# Antibody variants against a gammaproteobacterial toxin

The target is a toxin from Gammaproteobacteria, or possibly one domain of it. The site spans a helical surface and neighbouring strands and loops.

Target sequence: MPAYHLTPDAQADLIEIRRYTIQEWGTNQSQSYLSELRQAISLLAESPSLGKHRTDVGTGVLSFPHGSHVIYYIKHSSHIVVFAVLHQRMLPSHHLTQRNII

Starting antibody Fv: VH: QVQLVQSGAEVKKPGSSVKVSCKASGYTGPGLEISWVRQAPGQGLEYLGYIFSFYDAENYNDKFKGRVTITADKSTSTAYMELSSLRSEDTAVYYCARNTGLGNFTAMPVWGQGTMVTVSS VL: DVVMTQSPLSLPVTLGQPASISCRSSQSLLRGNGYNMLYWFQQRPGQSPRRLIYKGSNRDSGVPDRFSGSGSGTDFTLKISRVEAEDVGVYYCMQDIQLPDTFGQGTKLEIK

A model of the two together, with the target as the first chain:
Amino acid sequence: MPAYHLTPDAQADLIEIRRYTIQEWGTNQSQSYLSELRQAISLLAESPSLGKHRTDVGTGVLSFPHGSHVIYYIKHSSHIVVFAVLHQRMLPSHHLTQRNII
Amino acid sequence: QVQLVQSGAEVKKPGSSVKVSCKASGYTGPGLEISWVRQAPGQGLEYLGYIFSFYDAENYNDKFKGRVTITADKSTSTAYMELSSLRSEDTAVYYCARNTGLGNFTAMPVWGQGTMVTVSS
Amino acid sequence: DVVMTQSPLSLPVTLGQPASISCRSSQSLLRGNGYNMLYWFQQRPGQSPRRLIYKGSNRDSGVPDRFSGSGSGTDFTLKISRVEAEDVGVYYCMQDIQLPDTFGQGTKLEIK
């Protein structure tokens, strides 16, 4: 069992972040930032309690900021599920209402 | 560097609307993140809201209760702020500010020149 | 909303002397990643605001090194080590940890 899973929505979020950051900052800075995000997700898989509880988003939802983004995830018994990586200016109530949190 | 150029001063009657433009001159990126801030004469700074057109994200300060609409035109790199049902207390200089620059996100490194909106009968 | 309280609101200073401006927030501005989401702006008479300090203590490019930001959590300070005539204006702190962004009341710096 992998230590974490990215939902299809979270995978799409990372693709959009890469597209934005390549155009805004260039390839080298984009690659560095995406690497940092993936490292942060790996850290959360090892230490899920690092996140802030987000009962305003849903039962058991946790969040952790990295750079300009916030990682949203749920802890399961042996792994975490990342269901969103949103820009810090995106309100979860506006952008997460249609997502499967599992 | 990107510069923000705003539309000219406006004089409006109470009950009408105003739409202020903010063009990001020199911007070629995938979408703008623009915040709007106002300053009444002799007063401090007050946040209105923002748009981030790449993510189709916008948010408004609840104090304005739906009177503010913020939009962007990606093809012209221009953001707009519309304030409806104008009152005399809406007399202020309206600023746009860009939130994203080189590197990681930081708030408001670049400001427009301001647009004076006067609401009088 | 996060309330930002500045003191003093009026600050007369002799040229060449230090100045210090306090900003206090109603809740912590420290994110889980260790950054303080606190900014300082200068507004010279008749001009748009200009950012001086971002994320608590980082000086923007082109800002003289006599400006420094310090503090963490709820208490922040902007210091000017030697006030110059060009420093006249109003100084604002701002937070962006929680929407809406909010500003302090402003501190008017004057040469006495």
């Amino acid at each position: 069992m992998p230590a974490y899973h990215l939902t299809p929505d979270a995978q799409a979020d990372l693709i959009e972040i890469r597209r934005y950051t390549i155009q805004e900052w260039g390839t080298n800075q984009s690659q560095s930032y995406l690497s940092e995000l993936r490292q942060a997700i790996s850290l959360l898989a090892e230490s899920p309690s690092l996140g802030k509880h987000r009962t305003d988003v849903g039962t058991g939802v946790l969040s952790f900021p990295h750079g300009s983004h916030v990682i949203y995830y749920i802890k399961h018994s042996s792994h975490i599920v990342v269901f969103a990586v949103l820009h810090q200016r995106m309100l979860p109530s506006h952008h997460l209402t249609q997502r499967n949190i599992i | 560097q990107v510069q923000l150029v705003q539309s000219g001063a406006e004089v409006k009657k109470p009950g009408s609307s105003v739409k202020v433009s903010c063009k990001a001159s020199g911007y070629t990126g995938p979408g703008l993140e623009i915040s709007w801030v106002r300053q009444a004469p002799g007063q401090g700074l007050e946040y209105l809201g923002y748009i981030f057109s790449f993510y189709d994200a916008e948010n408004y300060n609840d104090k304005f209760k739906g009177r503010v609409t913020i939009t962007a035109d990606k093809s012209t790199s221009t953001a707009y702020m519309e304030l409806s049902s104008l009152r005399s207390e809406d007399t202020a200089v309206y600023y746009c500010a860009r939130n994203t620059g080189l590197g990681n996100f930081t708030a408001m490194p670049v400001w427009g020149q301001g647009t004076m909106v006067t609401v009088s009968s | 909303d996060v309330v930002m309280t500045q003191s003093p609101l009026s600050l007369p200073v002799t040229l060449g002397q230090p100045a210090s401006i306090s900003c206090r927030s109603s809740q912590s501005l420290l994110r889980g990643n260790g950054y303080n989401m606190l900014y300082w702006f200068q507004q010279r008479p008749g001009q748009s605001p200009r950012r001086l300090i971002y994320k608590g203590s980082n000086r923007d490019s082109g800002v003289p090194d006599r400006f420094s930001g310090s503090g963490s959590g709820t208490d922040f300070t902007l210091k000017i080590s030697r006030v110059e005539a060009e420093d006249v204006g109003v100084y604002y702190c701002m937070q962006d940890i929680q929407l809406p962004d909010t500003f302090g009341q402003g501190t008017k710096l004057e040469i006495k």

All structures and changes in binding here are computational predictions, not experimental observations. Numbering is sequential along each chain, and antibody residues are marked heavy or light.

At the start, heavy Y27 and R98 engage target E24, while heavy P30, F52 and F54 surround target Y20. Heavy E33 and light D101 form salt bridges with target R89.

## Heavy F54Y

Heavy F54Y is predicted to be neutral. The CDR-H2 phenylalanine rests against target E16, R19 and Y20, and tyrosine adds hydrogen bonds to these residues. Those bonds may only repay the cost of taking the hydroxyl out of water. The starting design stays.

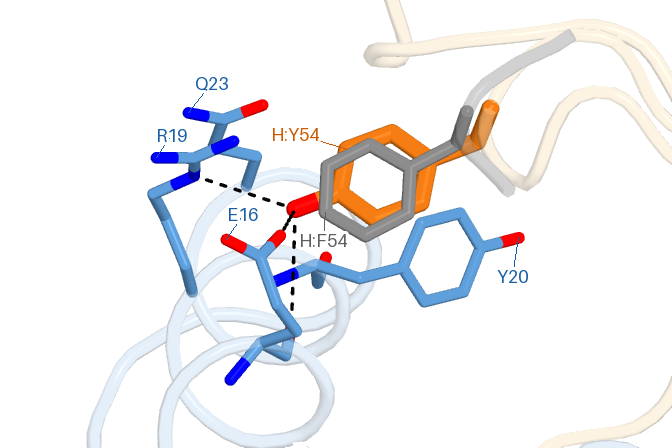
Heavy F54Y beside target E16, R19, Y20 and Q23, with the old side chain gray, the new one orange and target residues blue. Only one of the repeated predictions is pictured each time, with dashes for its possible hydrogen bonds; the text goes by what most predictions agree on, which may be fewer bonds.

## Heavy F105Y and light D101G

With heavy F105Y and light D101G, the modelled interaction gets much stronger. The CDR-H3 ring still lies against target S68, H87 and Q88, and now hydrogen-bonds to R89, whose salt bridge with light D101 disappears. Heavy P30, A57 and L102 gain packing against target E24, M90 and T21, respectively. Neither replacement can be credited alone, and both are carried forward.

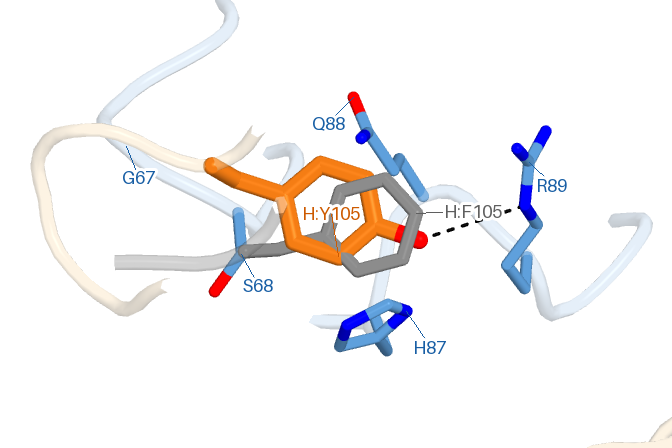
Heavy F105Y among target G67, S68, H87, Q88 and R89.

## Heavy D56Y and light D96S

Heavy D56Y with light D96S greatly underperforms the best design so far in silico. Heavy D56 only grazes target H95, whereas light D96 pairs with target R89. Removing another acid near that arginine may be costly, but the mutant has no reliable pose to confirm this.

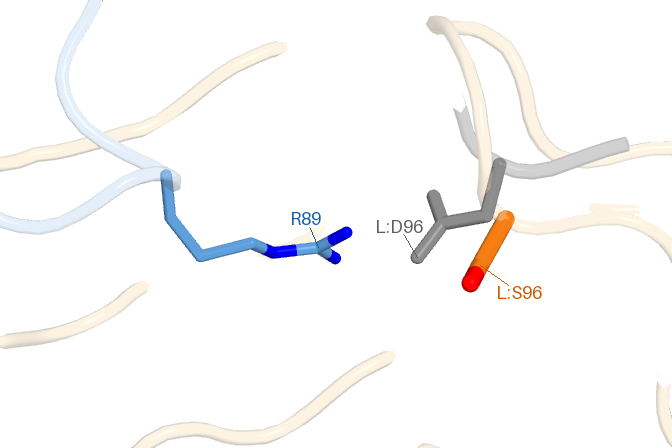
Light D96S beside target R89.

## Heavy Y27W and heavy G29T

Heavy Y27W and G29T are predicted to destabilize the complex severely. Both CDR-H1 positions border target E24. Tryptophan lacks the hydrogen-bonding hydroxyl of tyrosine, and threonine adds a branched side chain where there was none. With the pose uncertain, either could be responsible.

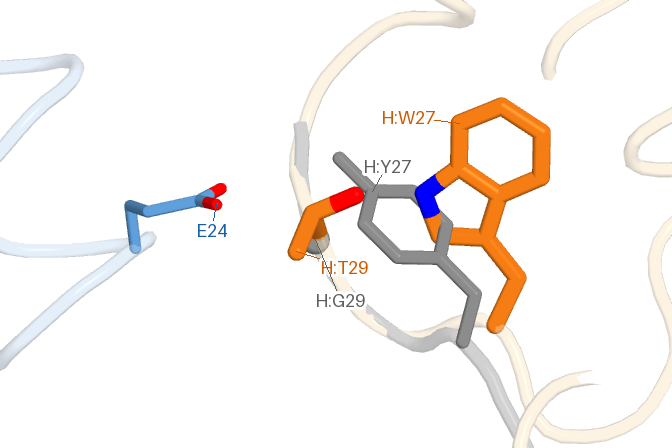
Heavy Y27W and G29T near target E24.

## Heavy Y27R and heavy Y105N

The heavy Y27R, Y105N mutant is predicted to bind far more weakly. It gives up the rings lying against target E24 and against target S68, H87 and Q88. Arginine could in principle pair with that glutamate, but no dependable structure emerges.

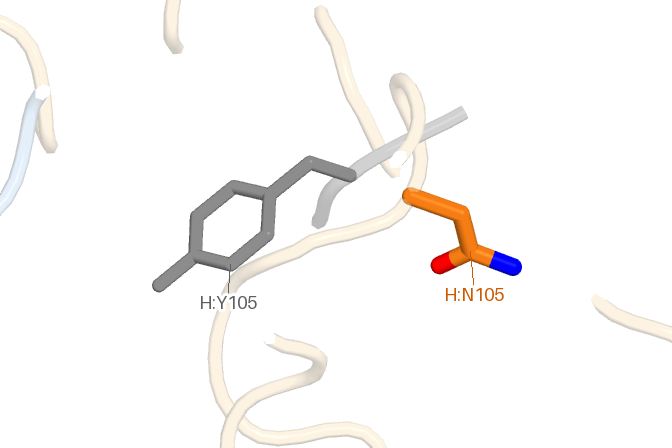
Heavy Y105N, with the previous binder laid onto the new pose and no target residue close enough to draw.

## Heavy S35Q

Heavy S35Q is predicted to be beneficial. Serine at this CDR-H1 position makes no lasting target contact, while the longer glutamine just reaches target R89. It may improve the arginine's polar surroundings, though so slight a contact explains little. The replacement is kept.

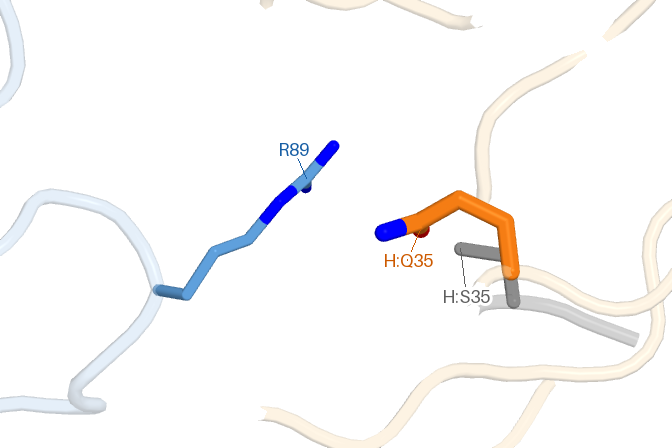
Heavy S35Q beside target R89.

## Heavy Q35W

Heavy Q35W makes the modelled interaction much weaker. Tryptophan presses against target R89 more fully than glutamine, but heavy N59, L102 and Y105 lose contacts with target L91, S68 and H87, respectively. The bulky ring probably disturbs the surrounding fit, and glutamine stays.

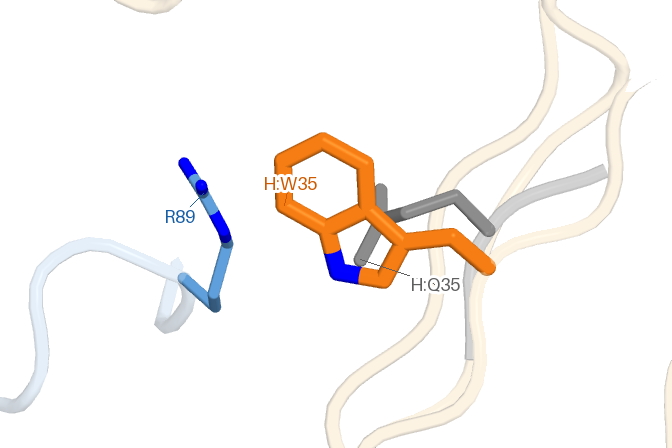
Heavy Q35W beside target R89.

## Heavy F52Q and heavy D56I

Together, heavy F52Q and D56I are predicted to be strongly deleterious. Heavy F52 nestles among target Y20, H87 and R89, while heavy D56 is peripheral. Losing the ring is a plausible cause, but the mutant cannot be placed with confidence.

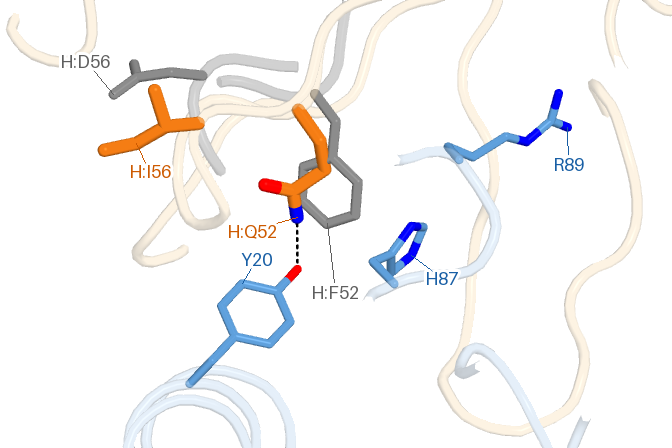
Heavy F52Q and D56I with target Y20, H87 and R89.

## Heavy Y27E and heavy F52Y

Heavy Y27E with F52Y underperforms by a wide margin in silico. Glutamate puts a negative charge where tyrosine bonded to acidic target E24, and the added hydroxyl at heavy 52 may crowd target Y20 or H87. Without a trustworthy pose, both explanations remain tentative.

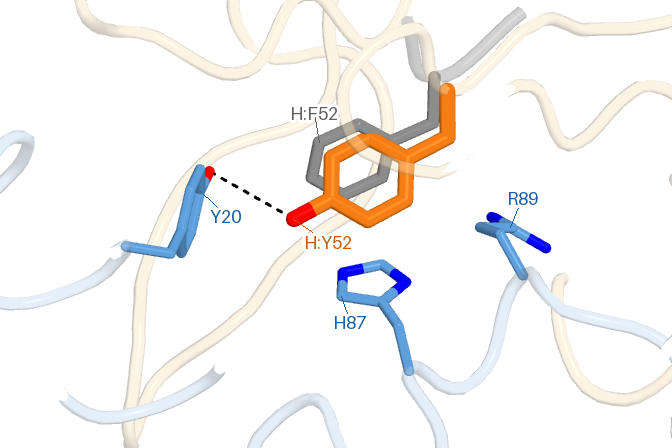
Heavy F52Y with target Y20, H87 and R89.

## Heavy R98H

Heavy R98H is predicted to destabilize the complex greatly. The CDR-H3 arginine forms a salt bridge with target E24, whereas histidine, shorter and mostly uncharged, finds no stable partner on the target. Contacts gained elsewhere do not compensate, suggesting that this charge pair matters.

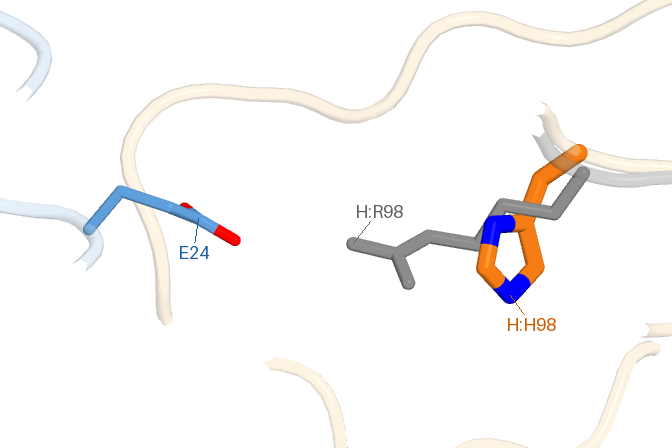
Heavy R98H near target E24.

## Heavy Y55F and heavy Y105F

Predicted binding is much weaker with heavy Y55F and Y105F. Heavy Y55 leans on target H87 and M90, and heavy Y105 hydrogen-bonds to target R89. Only hydroxyls are removed, yet the pose becomes uncertain, and their separate contributions are unknown.

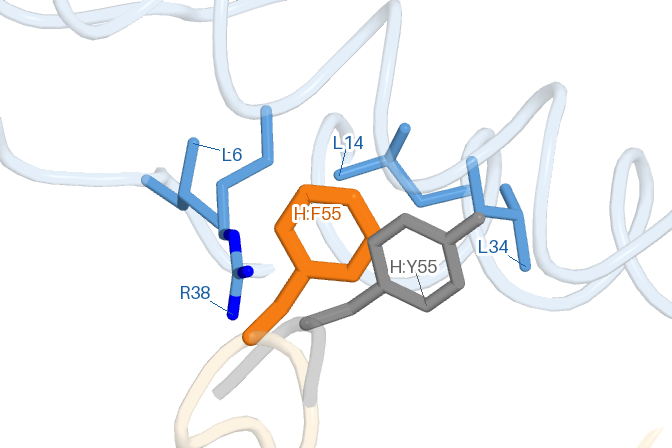
Heavy Y55F, with the previous binder laid onto the new pose, near target L6, L14, L34 and R38.

## Heavy G29D

Heavy G29D is predicted to be highly deleterious. Glycine brushes target E24, but aspartate holds no target contact. Heavy Y27 also loses its hydrogen bond to target E24, and heavy F54 its packing against target E16. Charge repulsion or an altered loop shape could explain this.

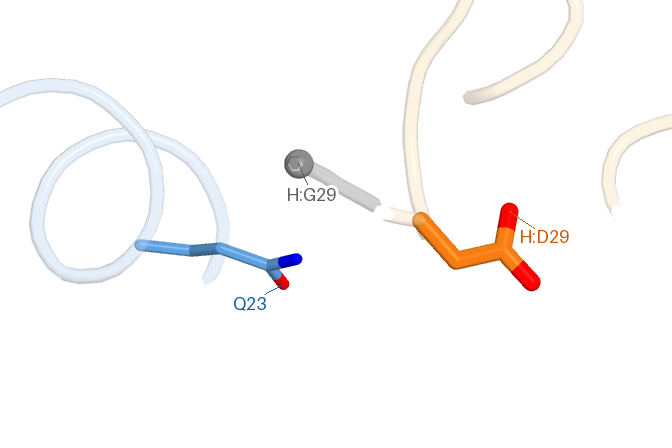
Heavy G29D near target Q23, with the previous binder laid onto the new pose.

## Heavy Y55F and light N33Y

Combining heavy Y55F with light N33Y sharply weakens the modelled interaction. Beforehand, heavy Y55 meets target H87 and M90, and light N33 in CDR-L1 meets target P65. The mutant has no convincing pose. Heavy Y55F again accompanies a large loss, but is not tested alone.

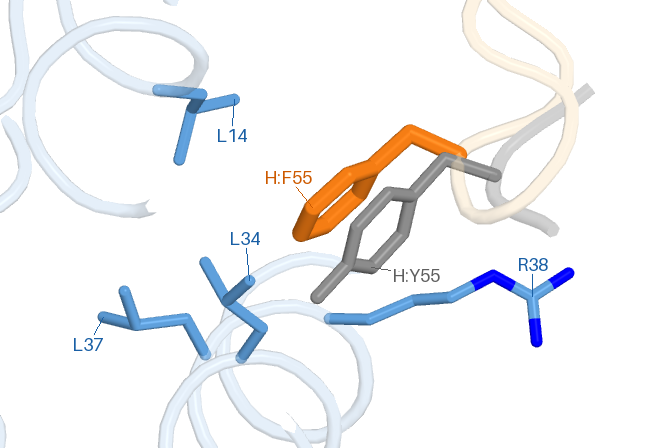
Heavy Y55F, with the previous binder laid onto the new pose, near target L14, L34, L37 and R38.

## Heavy Q35M and heavy Y105W

Heavy Q35M with Y105W greatly underperforms in silico. Methionine, like glutamine, only skims target R89. Tryptophan trades the tyrosine's contacts with target S68, H87, Q88 and R89 for packing against W25, and heavy E33 loses its salt bridge. The pair appears to disrupt the network around target R89.

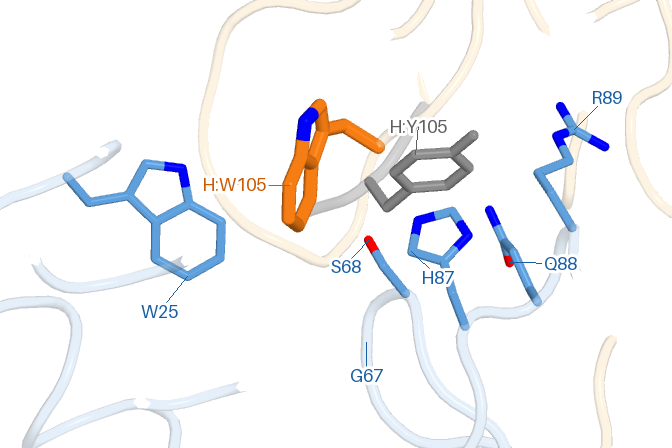
Heavy Y105W with target W25, G67, S68, H87, Q88 and R89.

## Heavy F54Y and light G101D

The mutant with heavy F54Y and light G101D is predicted to bind more tightly. Tyrosine adds a hydrogen bond to target E16 while keeping its packing against E16 and Y20. Target R89 changes partners, bonding to the restored light D101 and to heavy Q35 instead of light D96 and heavy Y105. Heavy F54Y alone was neutral in a different background, so the credit remains unassigned. Both replacements join the best design so far.

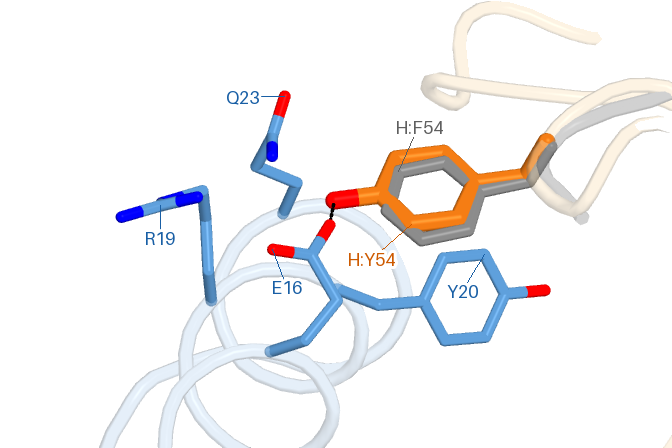
Heavy F54Y beside target E16, R19, Y20 and Q23.

## Heavy F52I and light L99K

Heavy F52I and light L99K are predicted to be very deleterious. Isoleucine touches target H87 and R89 but no longer Y20. The CDR-L3 lysine keeps leucine's contact with target L91 and hydrogen-bonds to the Q88 backbone, but brings positive charge close to R89. Lost aromatic packing or repulsion may outweigh the new bonds.

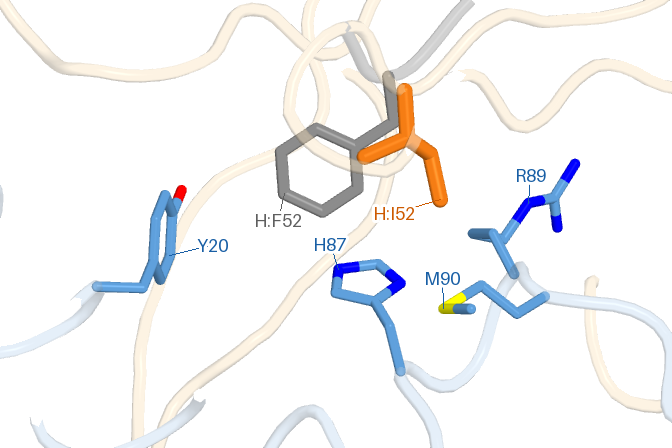
Heavy F52I with target Y20, H87, R89 and M90.

## Heavy Y54T and heavy G101M

With heavy Y54T and G101M, the modelled interaction gets far weaker. Threonine removes the ring facing target E16 and Y20, while methionine adds bulk where the CDR-H3 glycine passes target W25 and S68. Lost packing and crowding are both possible, but the pose is unresolved.

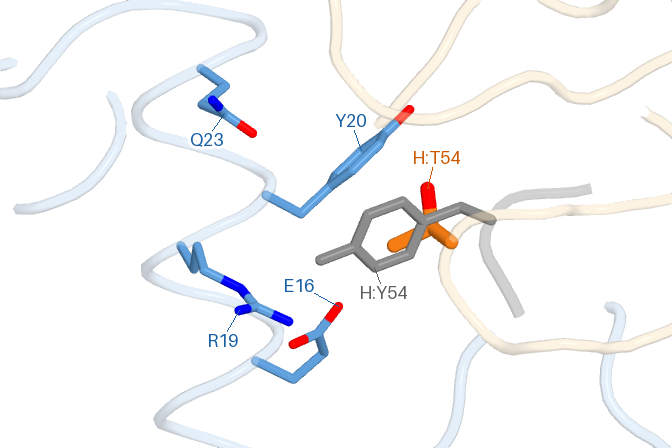
Heavy Y54T beside target E16, R19, Y20 and Q23.

## Heavy F52W and heavy Y54V

Heavy F52W with Y54V is predicted to destabilize the complex severely. Both original rings rest against target Y20. Enlarging one and replacing the other with a short branched side chain may spoil that fit, though no reliable structure shows how.

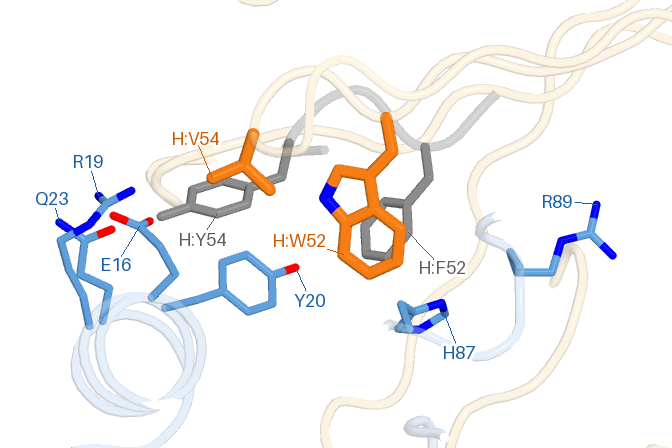
Heavy F52W and Y54V with target E16, R19, Y20, Q23, H87 and R89.

## The best design and what the target favors

The best design overall carries heavy S35Q, F54Y and F105Y, with light D101 back as it began. It greatly outperforms the start in silico, and its interface is predicted with confidence.

Final sequence: VH: QVQLVQSGAEVKKPGSSVKVSCKASGYTGPGLEIQWVRQAPGQGLEYLGYIFSYYDAENYNDKFKGRVTITADKSTSTAYMELSSLRSEDTAVYYCARNTGLGNYTAMPVWGQGTMVTVSS VL: DVVMTQSPLSLPVTLGQPASISCRSSQSLLRGNGYNMLYWFQQRPGQSPRRLIYKGSNRDSGVPDRFSGSGSGTDFTLKISRVEAEDVGVYYCMQDIQLPDTFGQGTKLEIK

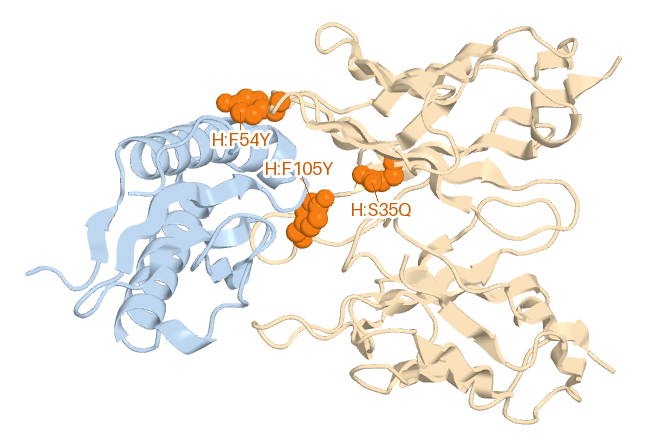
The whole final complex, with the target pale blue, the binder pale orange and side chains that differ from the start as orange spheres.

The predictions favor an acidic, polar pocket for target R89, built from heavy E33, Q35 and Y50 and light D101. At target E24, they favor the long positive side chain of heavy R98 and the hydrogen-bonding ring of heavy Y27, with glycine at heavy 29.

Aromatic side chains supply much of the modelled packing: heavy F52 between target Y20 and H87, heavy Y54 against target E16 and Y20, heavy Y55 against target H87 and M90, and heavy Y105 against target S68, H87 and Q88. Heavy L102 covers target T21, W25, Q29 and Y33, while light L99 meets target L91.

Single replacements argue against tryptophan at heavy 35, histidine at heavy 98 and aspartate at heavy 29. Paired replacements suggest, less directly, avoiding the loss or enlargement of the interface rings, added negative charge near target E24 and added positive charge near target R89. Overall, the predictions favor modest polar additions that preserve the existing aromatic fit.